User: The target is a carrier domain-containing protein from Bacillales: MTTNMLIEEIKGALEEVLNTKEERPIGLETSLFEELHLDSTSVLELLMTLEDRIDGLEIDPDELEPEVFSTVGSLAEYIERQLVAV

The starting nanobody, numbered sequentially along its chain, is: EVQLVESGGGLVQPGGSLTLSCAASGSLSGVILEAWYRQAPGKKRELVAGILLRRILEYMDSVKGRFTISRDNAKNSVYLQMNSLRAEDTAVYYCAAFLKPASGRYEFYWGQGTLVTVSS

All structures and binding outcomes here are computational predictions, not measurements.

What does I32L in the nanobody's CDR1 do?

Reply: I32L underperforms the starting design in silico. I32 rests against the target's L44, L47 and L64, whereas leucine keeps L44 and trades the other two for P61. The side chains are equally large and both hydrophobic, so the shape of isoleucine probably suits this leucine-rich patch better. I32 stays.

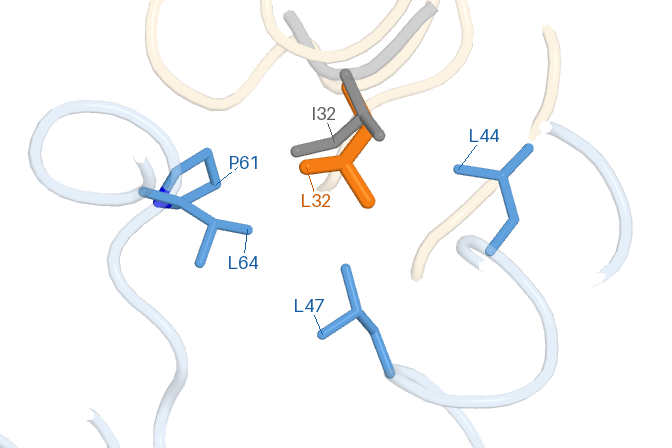
I32L is shown with the old side chain in gray, the new one in orange, and target residues L44, L47, P61 and L64 in blue. Here and below, any dashes link polar atoms that lie close in one sampled model; the text counts only contacts that most of the models share.

User: How does L53G in CDR2 fare?

Reply: This candidate underperforms the start in silico. L53 lies against the target's L64, P66 and F69, and with glycine there is no reliable prediction of how the nanobody sits. Removing the side chain likely leaves that nonpolar surface uncovered and may loosen the loop, so L53 is kept.

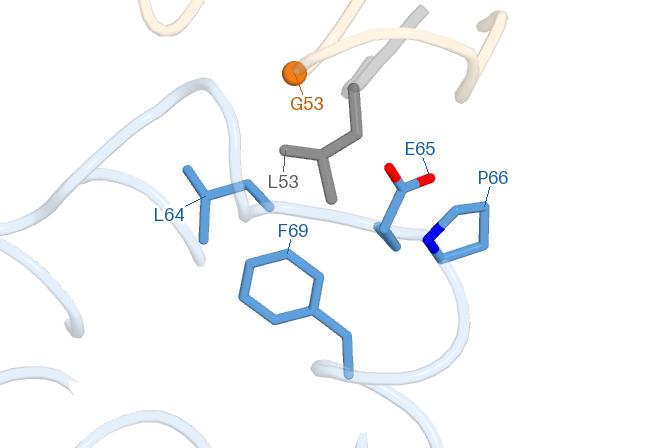
L53G is shown with target residues L64, E65, P66 and F69.

User: What about G104K in CDR3?

Reply: In silico, G104K outperforms the start and becomes the best design so far. Neither residue holds a steady contact with the target in this comparison, so direct contacts do not explain the gain.

Elsewhere, the nanobody's Y37 gains a hydrogen bond to target T41, its R54 a salt bridge to target D62, and its K100 a contact with target P61. Its L33 and F98 lose touch with target L44 and M48, respectively, and its Y106 loses a hydrogen bond to the backbone of target I59. Lysine may act by changing how the loops settle.

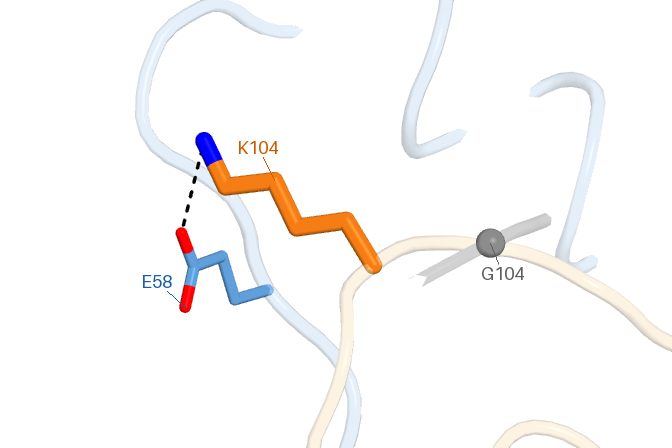
G104K is shown with target E58, with the old binder laid onto the new pose.

User: With K104 carried forward, what happens with F98M in CDR3?

Reply: F98M underperforms the best design so far in silico and is dropped. Both side chains touch target L44, so the contacts offer no clear cause. A rigid aromatic ring may fill this space better than flexible methionine.

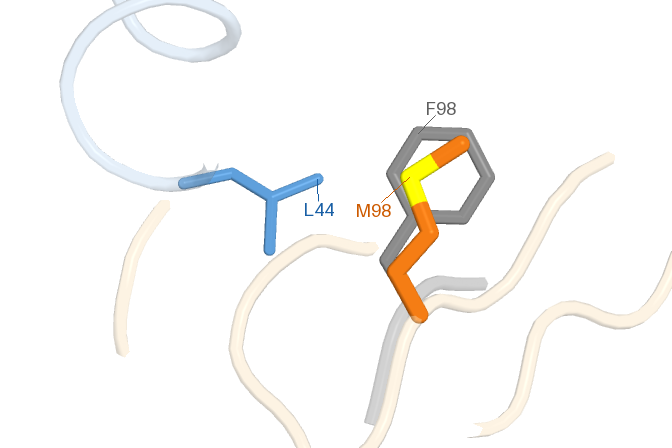
F98M appears beside target L44.

User: And I32N in CDR1?

Reply: It underperforms in silico by a wide margin. In the best design so far, I32 nestles against the target's L44, L47 and P61, while the asparagine candidate cannot be placed on the target with confidence. A polar amide probably pays to shed its water here without finding hydrogen-bond partners. Isoleucine remains.

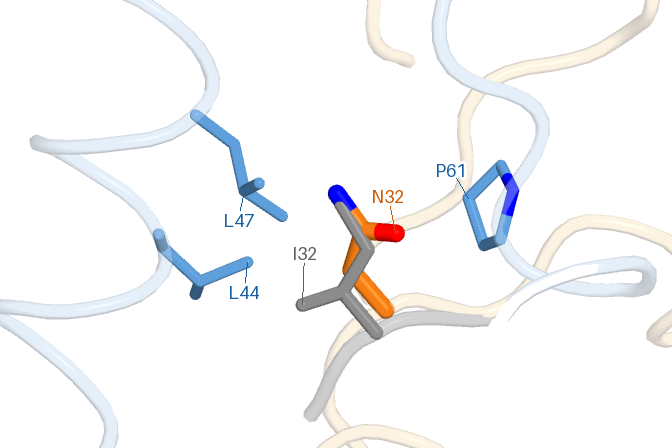
I32N is drawn with target residues L44, L47 and P61.

User: What does the neighboring substitution L33H do?

Reply: L33H underperforms the best design so far in silico. Histidine keeps leucine's contact with target S40 and adds a hydrogen bond to it. However, the nanobody's Y37 loses its bond to target T41, and its F108 comes away from target L44. The new bond apparently does not repay those disturbances, and L33 stays.

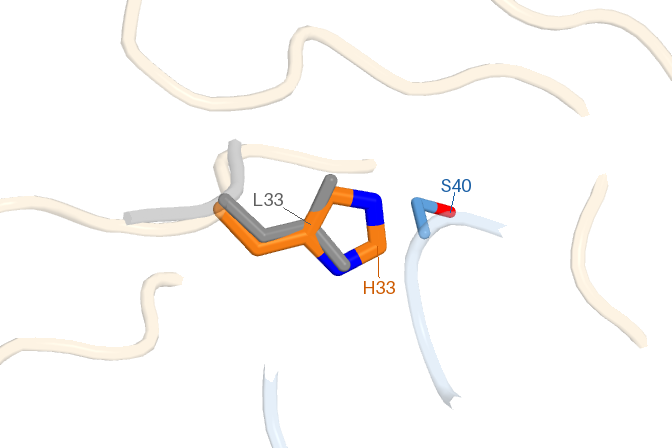
L33H is shown next to target S40.

User: How does I56M in CDR2 compare?

Reply: This candidate outperforms the best design so far in silico and takes its place. Both isoleucine and methionine lie against the target's F33 and P66, so no new partner accounts for the result. The longer, unbranched side chain may adapt more easily to those two rings. M56 is carried forward with K104.

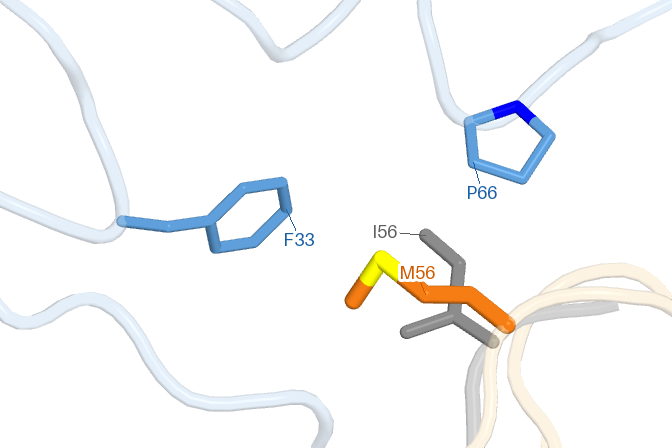
I56M appears with target residues F33 and P66.

User: What about E58T in the nanobody's CDR2?

Reply: E58T performs on a par with the best design so far in silico and is not adopted. The glutamate touches target D39 and S40 and hydrogen-bonds to both the side chain and backbone of S40, but it puts a negative charge near that of D39. Threonine keeps just a hydrogen bond to S40, and the nanobody's L52 also loses contact with that serine. Relief from repulsion may offset the lost contacts.

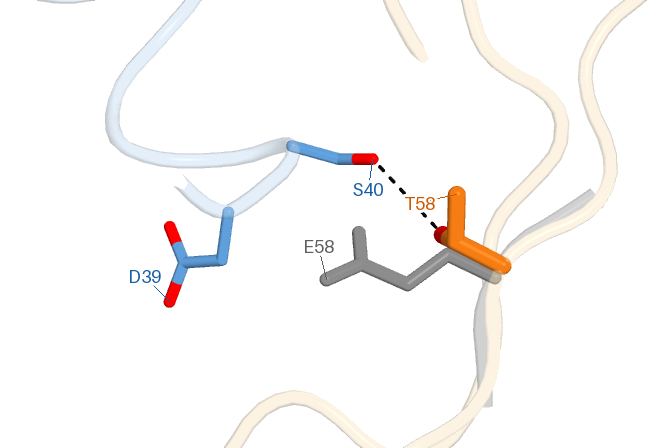
The nanobody's E58T is shown with target residues D39 and S40.

User: And R55S in the same loop?

Reply: In silico, R55S roughly matches the best design so far, which keeps R55. Arginine forms salt bridges with the target's E65 and E67 and leans on its P66, while serine only grazes that proline.

The nanobody's L33 and F98 regain target L44 and M48, while its Y37, Y106 and F108 lose contacts with target T41, L44 and M48, respectively. The salt bridges may be worth little on balance, as is common where water competes for charged groups, or the rearrangement may compensate.

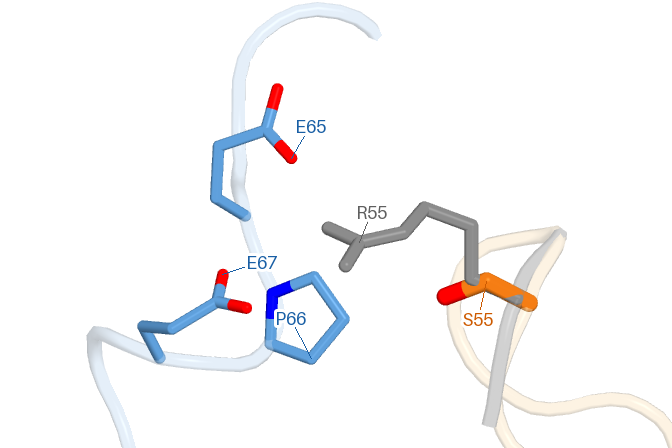
R55S is drawn with target residues E65, P66 and E67.

User: What happens with L52I, also in CDR2?

Reply: L52I greatly underperforms the best design so far in silico. Isoleucine touches target S40 and V43 just as leucine does, though the nanobody's M56 loses its contact with target P66. That alone hardly explains so large a drop. Branching next to the backbone may fit poorly here and shift the loop. L52 is retained.

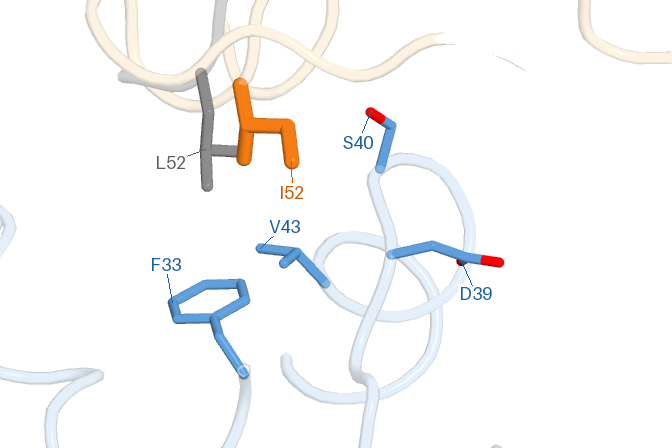
L52I appears with target residues F33, D39, S40 and V43.

User: How does K100F in CDR3 fare?

Reply: The K100F candidate underperforms in silico, so lysine stays. K100 lies along the target's E51 and P61, forms a salt bridge with E51 and hydrogen-bonds to the backbone of target I59. Phenylalanine touches all three, but its ring can make neither polar interaction.

The nanobody's S103 and the backbone of its K104 gain hydrogen bonds to target E51, and S103 meets target E58. Meanwhile, K104 loses the contact and salt bridge it has with target E58 in the best design so far, and the nanobody's own E58 comes off target D39. This acidic stretch around target E51 and E58 seems to prefer a positive partner.

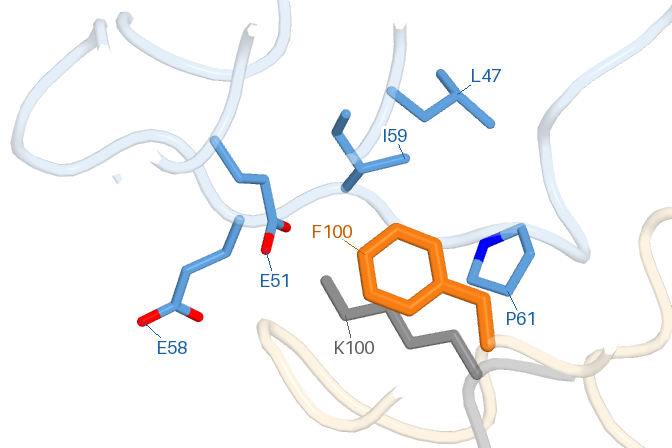
K100F is shown with target residues L47, E51, E58, I59 and P61.

User: What does L52H in CDR2 do?

Reply: It falls far behind, underperforming the best design so far in silico. Leucine's fit against target S40 and V43 gives way to a complex too uncertain to interpret. Histidine's polarity may contribute, but since hydrophobic isoleucine also does badly, the position probably depends on leucine's particular shape. L52 stays.

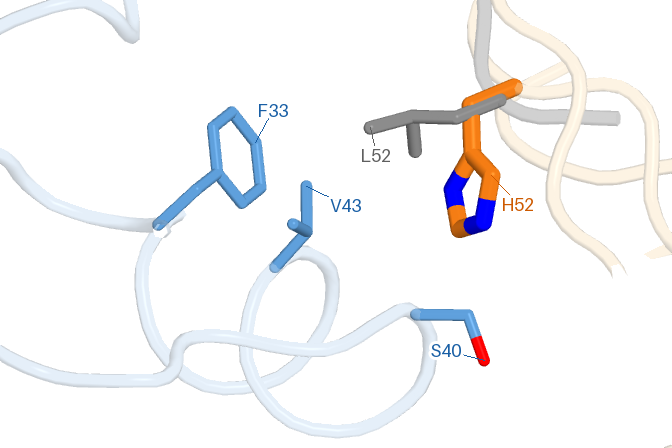
L52H is drawn with target residues F33, S40 and V43.

User: And R54H, two positions along?

Reply: R54H underperforms in silico and is set aside. Arginine makes a salt bridge with target D62, whereas histidine finds no lasting contact. Being shorter and mostly uncharged at neutral pH, it likely lacks both the reach and the charge to pair with that aspartate.

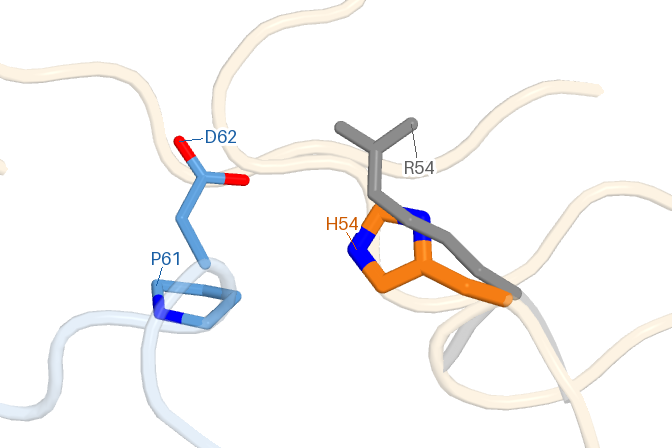
R54H appears with target residues P61 and D62.

User: How does F108W in CDR3 compare?

Reply: F108W outperforms the best design so far in silico, and W108 joins K104 and M56. Phenylalanine touches target L44 and M48, and tryptophan only L44. Around it, the nanobody's L33 gains target L44, its F98 gains target M48, and its Y106 moves from target L44 to L47, while its Y37 loses the bond to target T41. The larger ring may help its neighbors settle against this hydrophobic helix face.

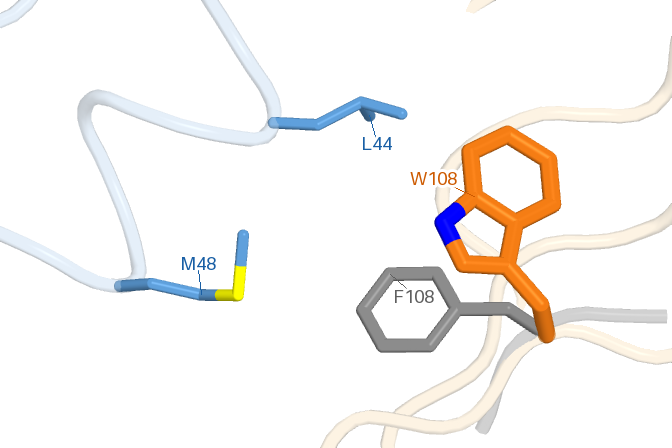
F108W is shown with target residues L44 and M48.

User: What about I32R in CDR1?

Reply: In silico, I32R underperforms the best design so far by a large margin. Isoleucine sits against the target's L44, L47 and P61, and arginine yields no dependable arrangement of the complex. A long, charged side chain is probably hard to bury in this nonpolar patch, in keeping with asparagine costing more than leucine does. I32 is kept.

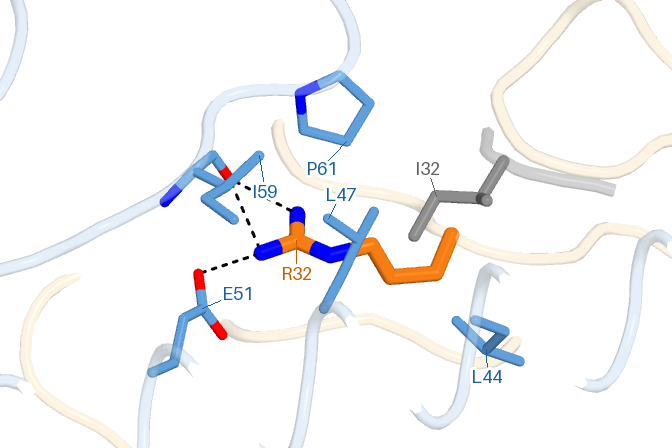
I32R is drawn with target residues L44, L47, E51, I59 and P61.

User: What happens with G30V in the same loop?

Reply: This substitution underperforms in silico, so G30 remains. The glycine backbone hydrogen-bonds to target D62, while valine touches target P61 instead. The nanobody's S29 also loses its hydrogen bond to D62, and its R54 loses the salt bridge. Glycine's small size or backbone freedom probably lets these groups gather around the aspartate.

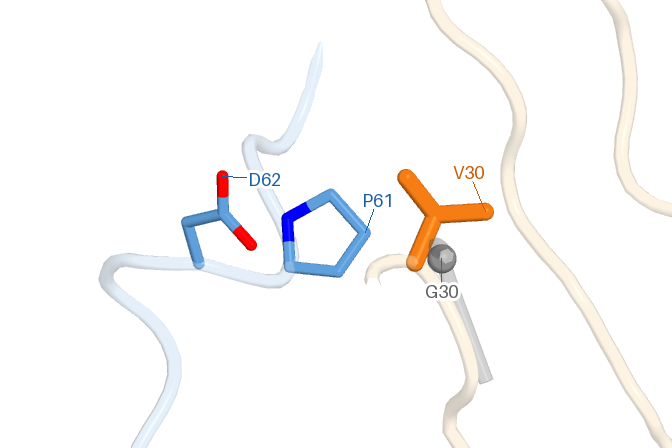
G30V appears with target residues P61 and D62.

User: Which design is best overall?

Reply: The design carrying I56M, G104K and F108W far outperforms the start in silico, and its interface is predicted with confidence. Its sequence is: EVQLVESGGGLVQPGGSLTLSCAASGSLSGVILEAWYRQAPGKKRELVAGILLRRMLEYMDSVKGRFTISRDNAKNSVYLQMNSLRAEDTAVYYCAAFLKPASKRYEWYWGQGTLVTVSS

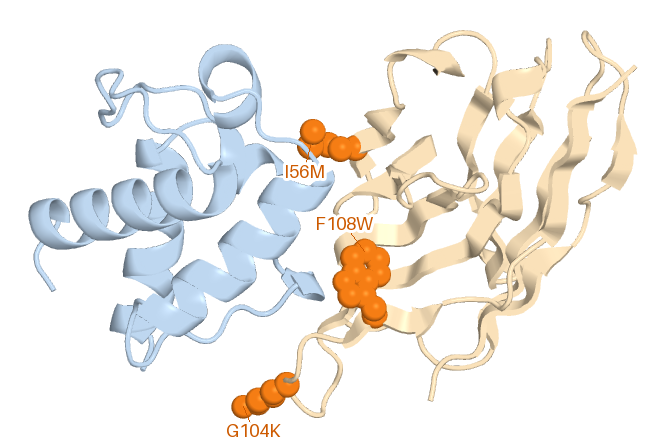
The whole final complex is shown with the target in pale blue, the binder in pale orange, and the side chains that differ from the start as orange spheres.

User: What does this target want from a binder?

Reply: The predictions favor closely fitted hydrophobic side chains at the center. The nanobody's I32 covers target L44, L47 and P61, its L52 meets target S40 and V43, and its L53 covers target L64, P66 and F69. Its aromatic F98 and W108 suit the helix around target L44, and its flexible M56 suits target F33 and P66.

Around that center, they favor positive charges facing acidic residues, with the nanobody's R54, K100 and K104 paired with the target's D62, E51 and E58, respectively, and glycine at nanobody position 30 beside target D62. Nanobody positions 55 and 58 are more tolerant, accepting serine and threonine, respectively, with little change.

For predicted binding, the things to avoid are polar or charged residues at nanobody position 32, histidine at 33, 52 or 54, loss of the side chain at 53, added bulk at 30, and trading the charge at 100 for a ring. Even swaps between leucine and isoleucine are disfavored at 32 and especially at 52, where shape appears to matter along with hydrophobicity.